User: The target is a HicA family addiction module toxin from Nostocales.

Target sequence: MPKLPRITAKEAEKLLLDAGFIQIRSKGSHRVYRLAEIRVVIPFHPGKILHPKIIRQVIAAIQPAENDIINDDISSDDSDELTNE

Starting nanobody, numbered sequentially: QVQLVESGGALVQPGGSLRLSCAASGFAVTIAVMRWYRQAPGKEREWVAGILDKGGRTSYEDSVEGRFTISRDDARNTVYLQMNSLKPEDTAVYYCAALVISSGGGILDYWGQGTQVTVSS

The two are predicted to dock like this:
């Protein structure tokens, strides 16, 4: 698996803004960015490296074609409720 | 070894159209966040448009939305900016940029040399 970049909230914001996201709101220490239907929430603690889970979310939001990096087929069985047609 | 080469900049009259090209080498455009920026004389560089993935999800700065279209030709490893209904305010050097996240976790930000677009009578 490729190494995640070690980035702060400010660096993540730059990546998102460079990719065309806009900040749509702020609540407490959290800032919310959106591009189309994609939302990313960043906890803004100056100087601290973001948790890896958040870094993965940022990377996925700006490079949705991660199939070029890792082709993880998440087997998702949609357990449809009652779809009878 | 990474190179971005912009072309297509020209002098055009207001209302005209241009297509800019950004030929990339050293990486596949499909793994990068490809963007266009512009810088007018005496102004800060501003983001214009971006294209995020193989599916071609795009975004635009408000003043160009509806007039400019970013697109990508994966086979030619090239990104385009189609500029229609050009205005004098669009006069700037246009830069292509690529953001790549390496397998080692580095964030690599590559820039071309720019191509001049001038919209003037």
């Amino acid at each position: 698996m490729p190494k995640l970049p070690r980035i702060t909230a400010k660096e993540a914001e730059k990546l998102l803004l460079d990719a065309g996201f806009i900040q749509i709101r702020s609540k407490g220490s959290h800032r919310v960015y959106r591009l189309a239907e994609i939302r990313v929430v960043i906890p803004f603690h100056p100087g601290k490296i973001l948790h890896p889970k958040i870094i993965r979310q940022v990377i996925a939001a700006i490079q949705p074609a991660e199939n070029d990096i890792i082709n993880d087929d998440i087997s998702s069985d949609d357990s449809d409720e009652l779809t009878n047609e | 070894q990474v190179q971005l080469v912009e072309s297509g900049g020209a002098l055009v009259q207001p209302g005209g159209s241009l297509r800019l090209s950004c030929a990339a080498s050293g990486f596949a455009v499909t793994i990068a966040v490809m963007r266009w920026y512009r810088q007018a004389p005496g102004k800060e560089r501003e983001w214009v448009a971006g294209i995020l993935d193989k599916g071609g999800r795009t975004s635009y700065e408000d003043s160009v939305e509806g007039r400019f279209t970013i697109s990508r030709d994966d086979a030619r490893n090239t990104v385009y900016l189609q500029m229609n209904s050009l205005k004098p305010e669009d006069t700037a050097v246009y830069y292509c940029a690529a953001l790549v996240i390496s397998s080692g976790g580095g964030i690599l930000d590559y820039w071309g040399q720019g191509t001049q677009v001038t919209v003037s009578s």

Advisor: All structures and binding outcomes here come from predictions of the complex, not from measurement.

User: The first candidate is I31T in CDR1. Binder Ile31 rests against target Asp68, and its backbone hydrogen-bonds to Gln63. Is binding increased, decreased or unchanged?

Advisor: Predicted binding is about unchanged, so the start remains the running best. The pose shifts and Thr31 only grazes target Pro64, suggesting that the old contacts are dispensable.

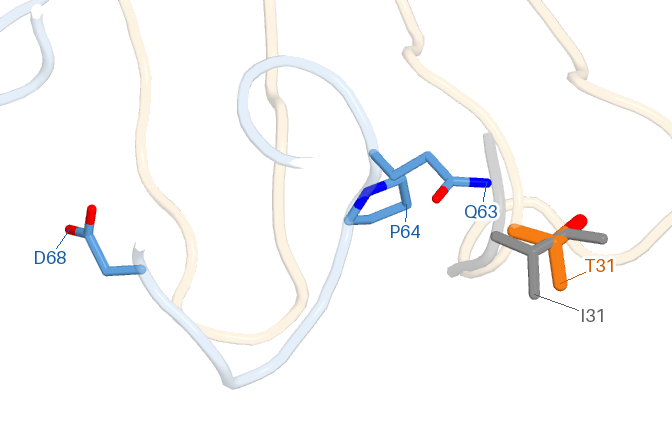
I31T, with the old side chain gray, the new one orange, and target Gln63, Pro64 and Asp68 blue. These views use one predicted model apiece and draw its polar contacts as dashes; a bond that most other predictions lack is treated as absent in the text.

User: I31H changes the same isoleucine, while G105Y replaces a CDR3 glycine whose backbone bonds to that of target Lys3. Which way does binding move?

Advisor: Downward, in the prediction. No reliable pose emerges, so contacts cannot explain the decline.

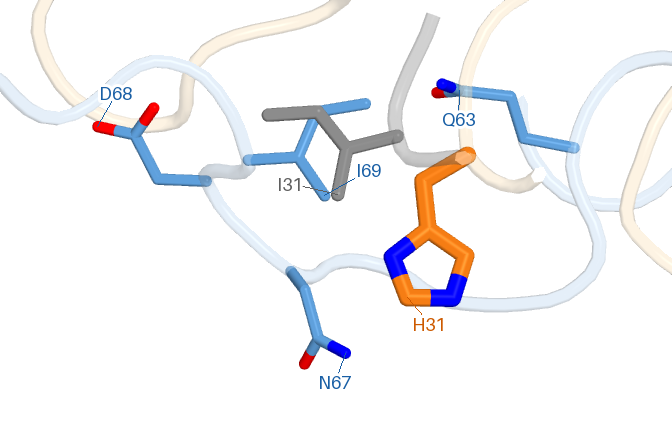
I31H near target Gln63, Asn67, Asp68 and Ile69.

User: I31Y and G105D revisit those sites, joined by R57K in CDR2, where arginine touches target Ile38. How does this rank against the running best?

Advisor: Far below it in predicted binding. The binder's placement is uncertain, and the three effects cannot be separated.

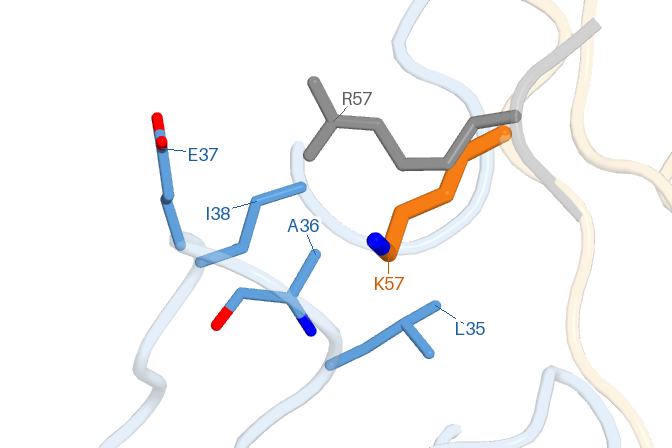
R57K overlaid on the earlier pose, beside target Leu35, Glu37 and Ile38.

User: CDR2's Leu52 contacts target Ala19 and Leu35, and CDR3's Ile107 contacts target Pro5 and Leu15. Is L52I with I107H good or bad news?

Advisor: Very bad news for predicted binding, with no dependable pose. Polar histidine may suit that nonpolar patch poorly, though altered branching at position 52 could also matter.

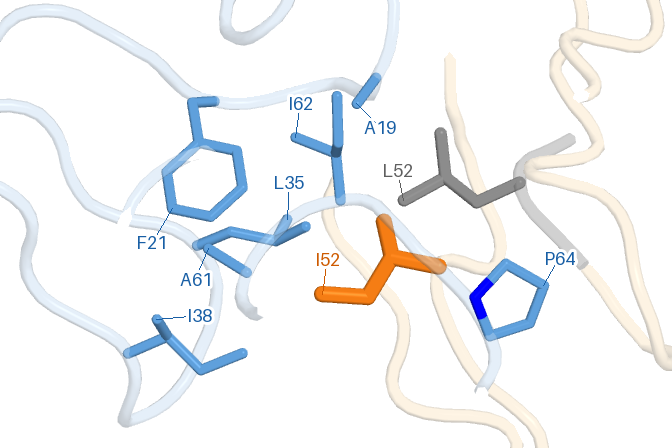
L52I among target Ala19, Phe21, Leu35 and Ile62.

User: Classify R57M with I107L, which replace the binder's contacts with target Ile38 and with Pro5 and Leu15, respectively.

Advisor: Predicted binding decreases. Both new side chains are hydrophobic, but without a trustworthy pose their fit is unknown.

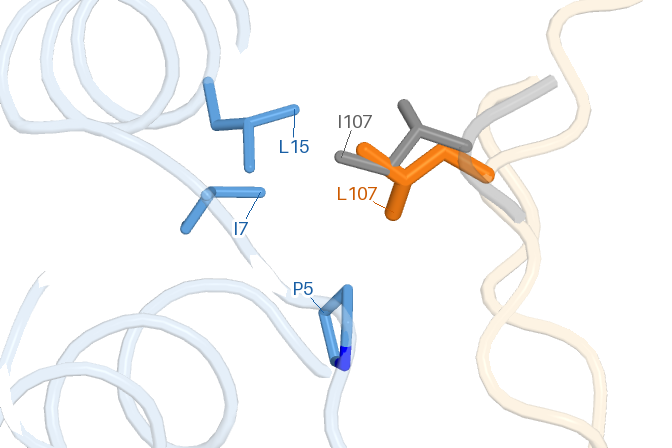
I107L beside target Pro5, Ile7 and Leu15.

User: I31L and I107M swap the isoleucines lying against target Asp68 and the Pro5 and Leu15 patch. What direction does binding take?

Advisor: Steeply downward, as modelled, and the pose is unresolved. That patch may prefer isoleucine's shape, although no candidate changes Ile107 alone.

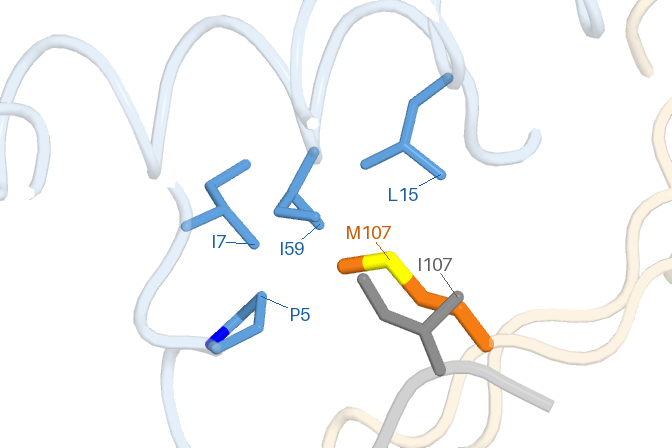
I107M near target Pro5, Ile7, Leu15 and Ile59.

User: I31V and G105K alter the contacts with target Asp68 and Lys3. With them comes S59T in CDR2, where serine skims target Ala19, Gly20 and Leu35. Where does this rank?

Advisor: Below the running best in computed binding. The complex is too uncertain to supply a reason.

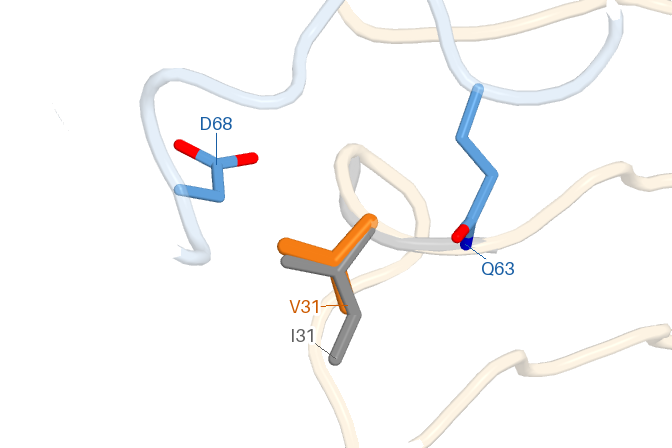
I31V overlaid on the earlier pose, with target Gln63 and Asp68.

User: CDR1's Thr30 has no stable target contact, and CDR2's Lys54 just brushes target Ala65. What is the news for T30R with K54G?

Advisor: Neither good nor bad: predicted binding is similar, and the pair is not kept. Arg30 makes no lasting contact, while Gly54 grazes target Pro64 through Glu66. Nearby contacts rearrange, including a new salt bridge from binder Arg57 to target Glu37, without net benefit.

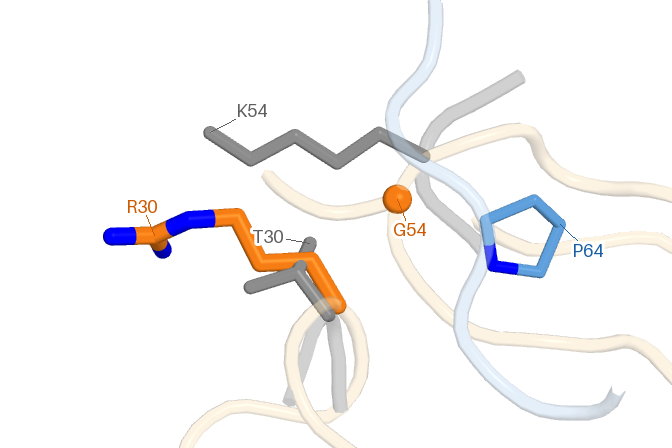
K54G and T30R with target Pro64, the old binder overlaid on the new pose.

User: CDR2's Asp53 lies against target Pro64 and Ala65, while CDR3's Val100 and Gly106 lack steady contacts. Classify D53P, V100Y and G106R together.

Advisor: Predicted binding increases greatly, making this the running best. In a shifted pose, Pro53 meets target Ile62 and Gln63, Tyr100 brushes Gln63, and Arg106 has no regular partner. Binder Leu52 gains target Ile62, though Gly105 loses its backbone bond. Proline may stiffen CDR2 and suit that nonpolar surface better than aspartate, but the credit belongs to the trio.

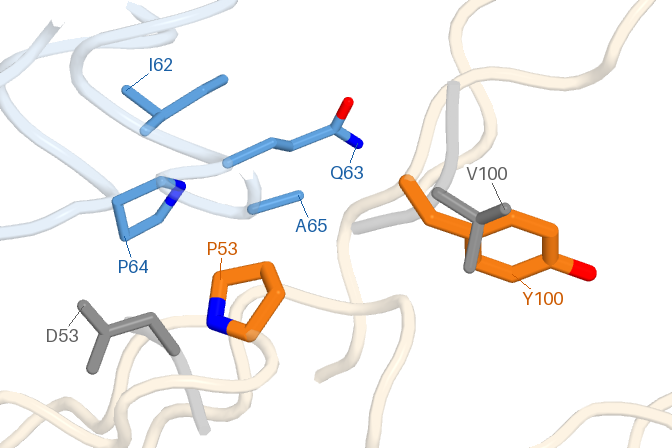
D53P and V100Y with target Ile62, Gln63, Pro64 and Ala65.

User: S59H replaces the serine skimming target Leu35, and L99T replaces a CDR3 leucine seated on target Leu15. Which way does binding go?

Advisor: Sharply downward in the prediction. His59 settles against target Leu35, which binder Arg57 loses, and Thr99 scarcely reaches target Leu15 and Asp18. Lost hydrophobic packing at position 99 is plausible, but not isolated.

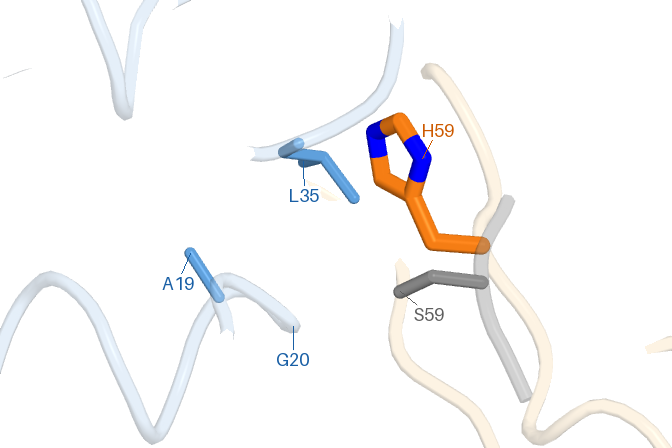
S59H beside target Ala19, Gly20 and Leu35.

User: V33A trims a CDR1 valine touching target Ala19 and Ile62. How does it rank?

Advisor: Above the running best in predicted binding, so it is carried forward. Ala33 holds no steady contact, yet binder Leu52, Tyr100 and Ile101 gain packing against target Leu35, Gln63 and Ile62, respectively. The smaller residue probably lets the surrounding loops settle closer.

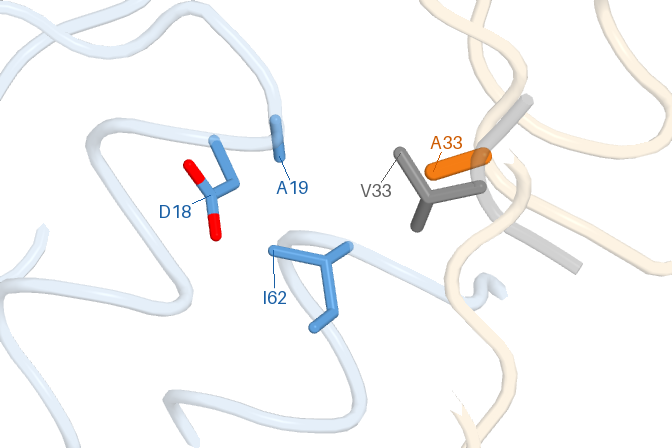
V33A near target Asp18, Ala19 and Ile62.

User: Binder Tyr100 now leans on target Gln63. Is Y100N good or bad news?

Advisor: Very bad news for modelled binding. Asn100 has no stable contact, the pose moves, and binder Ile101 loses target Ile62. Asparagine seems too small to stand in for the ring.

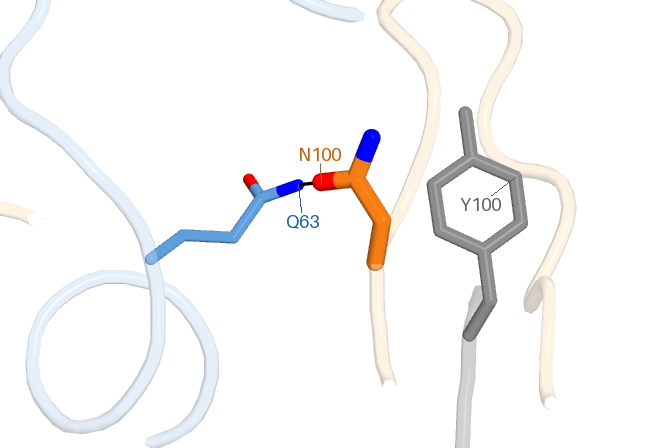
Y100N with target Gln63.

User: Y100L puts a hydrophobic side chain in place of that ring on target Gln63. Classify its effect.

Advisor: Predicted binding is greatly decreased. Leu100 finds no steady partner. The shifted binder gains contacts elsewhere, but its Ile101 loses both target Ile62 and the hydrogen bond to Gln63. Hydrophobicity alone appears insufficient.

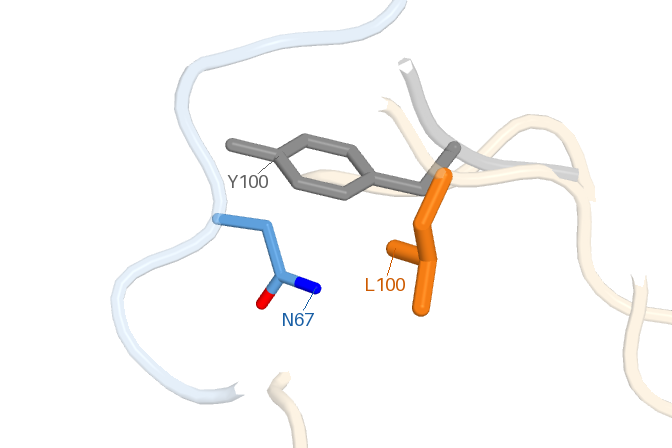
Y100L with target Asn67, the old binder overlaid on the new pose.

User: And the direction for Y100Q, which offers target Gln63 a long polar side chain instead of the ring?

Advisor: Far downward, as computed. Gln100 only brushes Gln63, and the binder's Leu52, Ile101 and Gly105 each lose a contact. All three replacements suggest that tyrosine's broad ring both packs here and supports its neighbours.

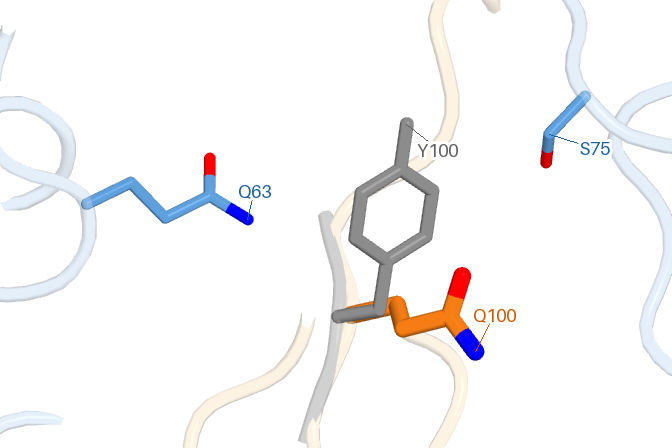
Y100Q with target Gln63 and Ser75, the old binder overlaid on the new pose.

User: Binder Thr30 still lacks a partner, while Arg57 touches target Leu35 and Ala36 and forms a salt bridge with Glu37. Where does T30R with R57I rank?

Advisor: Higher in predicted binding, and it becomes the running best. Arg30 makes no firm contact, and Ile57 keeps only target Leu35. A compact hydrophobe may suit that leucine well enough to offset the salt bridge, though neither mutation is tested alone.

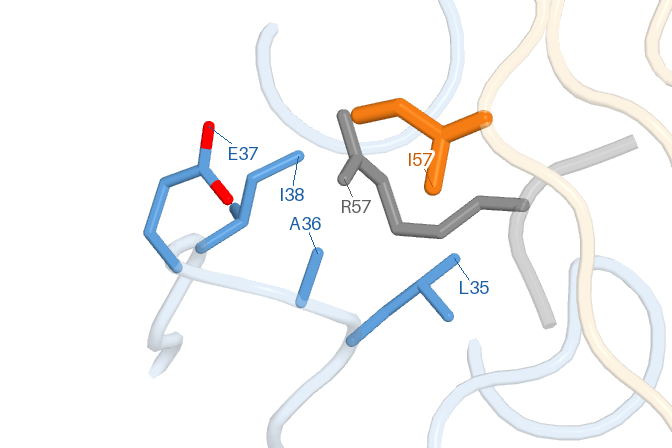
R57I beside target Leu35, Ala36, Glu37 and Ile38.

User: In CDR3, Tyr100 contacts target Gln63 and Gly104 grazes target Lys3. Binder Ile101 sits against target Pro5, Ile59 and Ile62, with a backbone bond to Gln63. What is the news for Y100N, I101H and G104Q?

Advisor: Very bad for predicted binding, with no credible pose. Y100N was already damaging alone, so this says little about the other two.

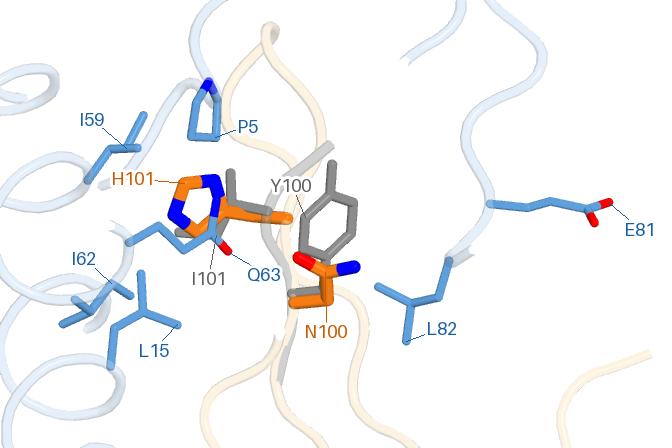
I101H and Y100N overlaid on the earlier pose, near target Pro5, Ile59, Ile62 and Gln63.

User: Classify I101N, at that same three-residue patch, combined with G26M at a CDR1 position without steady contact.

Advisor: Expected binding decreases greatly. Met26 stays unengaged. Asn101 retains target Pro5, Ile59 and the Gln63 bond but loses Ile62, and the shifted pose breaks binder Gly105's backbone bond. A polar amide probably suits this hydrophobic patch poorly, although G26M may contribute.

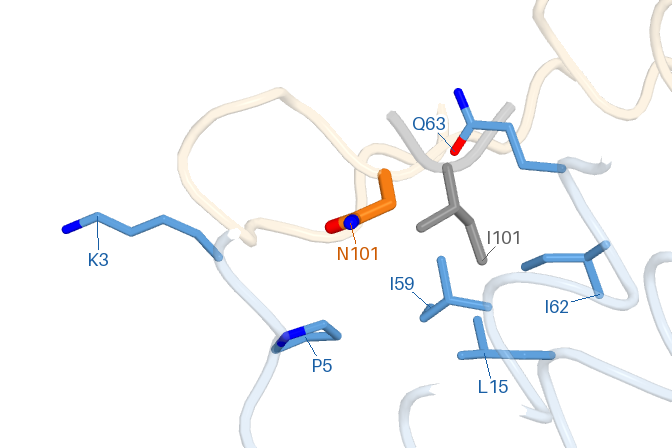
I101N among target Pro5, Ile59, Ile62 and Gln63.

User: R106F and Y110H change two CDR3 residues with no consistent target contact. Which way does binding move?

Advisor: Downward, in the prediction. Neither new residue engages the target, but the pose shifts, separating binder Tyr100 from target Gln63 and breaking Gly105's bond to target Lys3. The effect may be indirect, through loop shape.

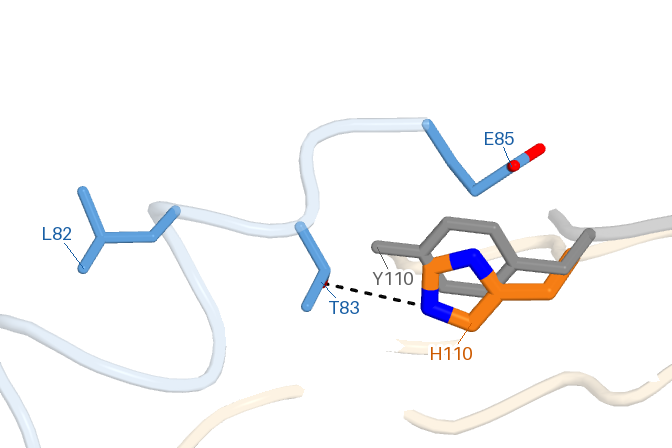
Y110H with target Leu82, Thr83 and Glu85.

User: Binder Ala33 grazes target Ile62, Leu99 rests on target Leu15, and CDR3's Ser103 pairs backbones with target Lys3. How do A33V, L99F and S103A together rank?

Advisor: Below the running best in predicted binding. Val33 regains target Ala19 and Ile62, Phe99 reaches target Leu15, Asp18 and Ile62, and Ala103 keeps the backbone bond. However, the pose shifts and Tyr100 loses target Gln63. Added bulk may prevent close seating, consistent with the V33A result.

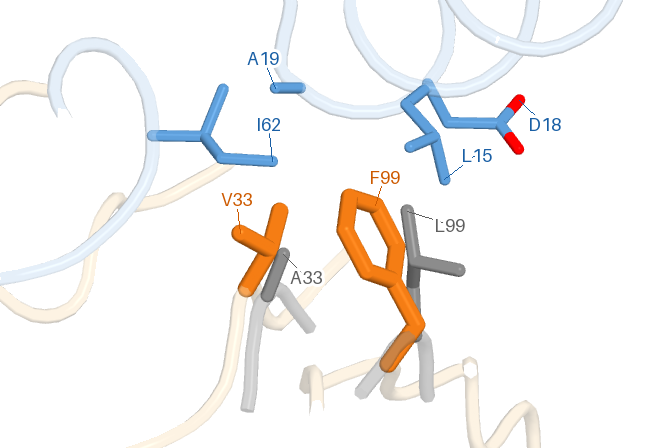
L99F and A33V beside target Leu15, Asp18, Ala19 and Ile62.

User: Which candidate is best overall?

Advisor: The one carrying T30R, V33A, D53P, R57I, V100Y and G106R. Its interface is confidently modelled, and its predicted binding is far better than the start's.

Final sequence: QVQLVESGGALVQPGGSLRLSCAASGFAVRIAAMRWYRQAPGKEREWVAGILPKGGITSYEDSVEGRFTISRDDARNTVYLQMNSLKPEDTAVYYCAALYISSGGRILDYWGQGTQVTVSS

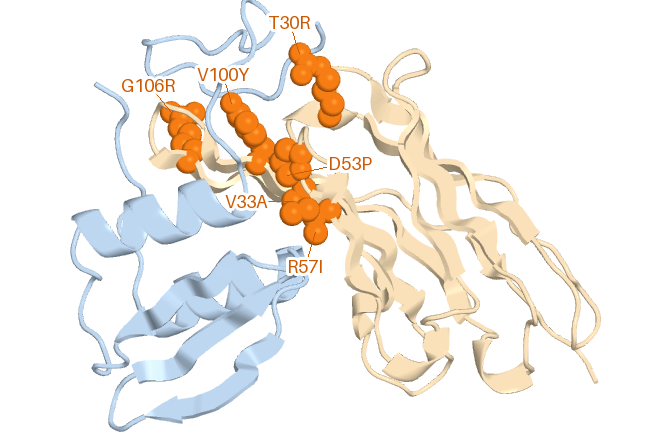
The final complex, with the target pale blue, the binder pale orange and side chains that differ from the start as orange spheres.

User: What does this target want from a binder?

Advisor: The predictions favor a hydrophobic CDR3 face, with Leu99, Ile101 and Ile107 covering target Pro5, Leu15, Ile59 and Ile62, and tyrosine at position 100 against target Gln63. The backbones of binder Ser103 and Gly105 pair with target Lys3.

In CDR2, they favor nonpolar packing: Leu52 and Ile57 on target Leu35, and Pro53 on target Ile62 through Pro64. Target Asp18 takes a salt bridge from binder Arg35 and hydrogen bonds from framework Tyr37 and Trp47, with the binder's like-charged Asp109 nearby. No candidate tests those four positions.

Single mutations give the clearest guidance: keep binder position 33 small, and avoid trading Tyr100 for an amide or leucine. Combined mutations argue more tentatively against polar residues at 99 and 101, extra bulk at 99, and replacing Gly105 or Ile107.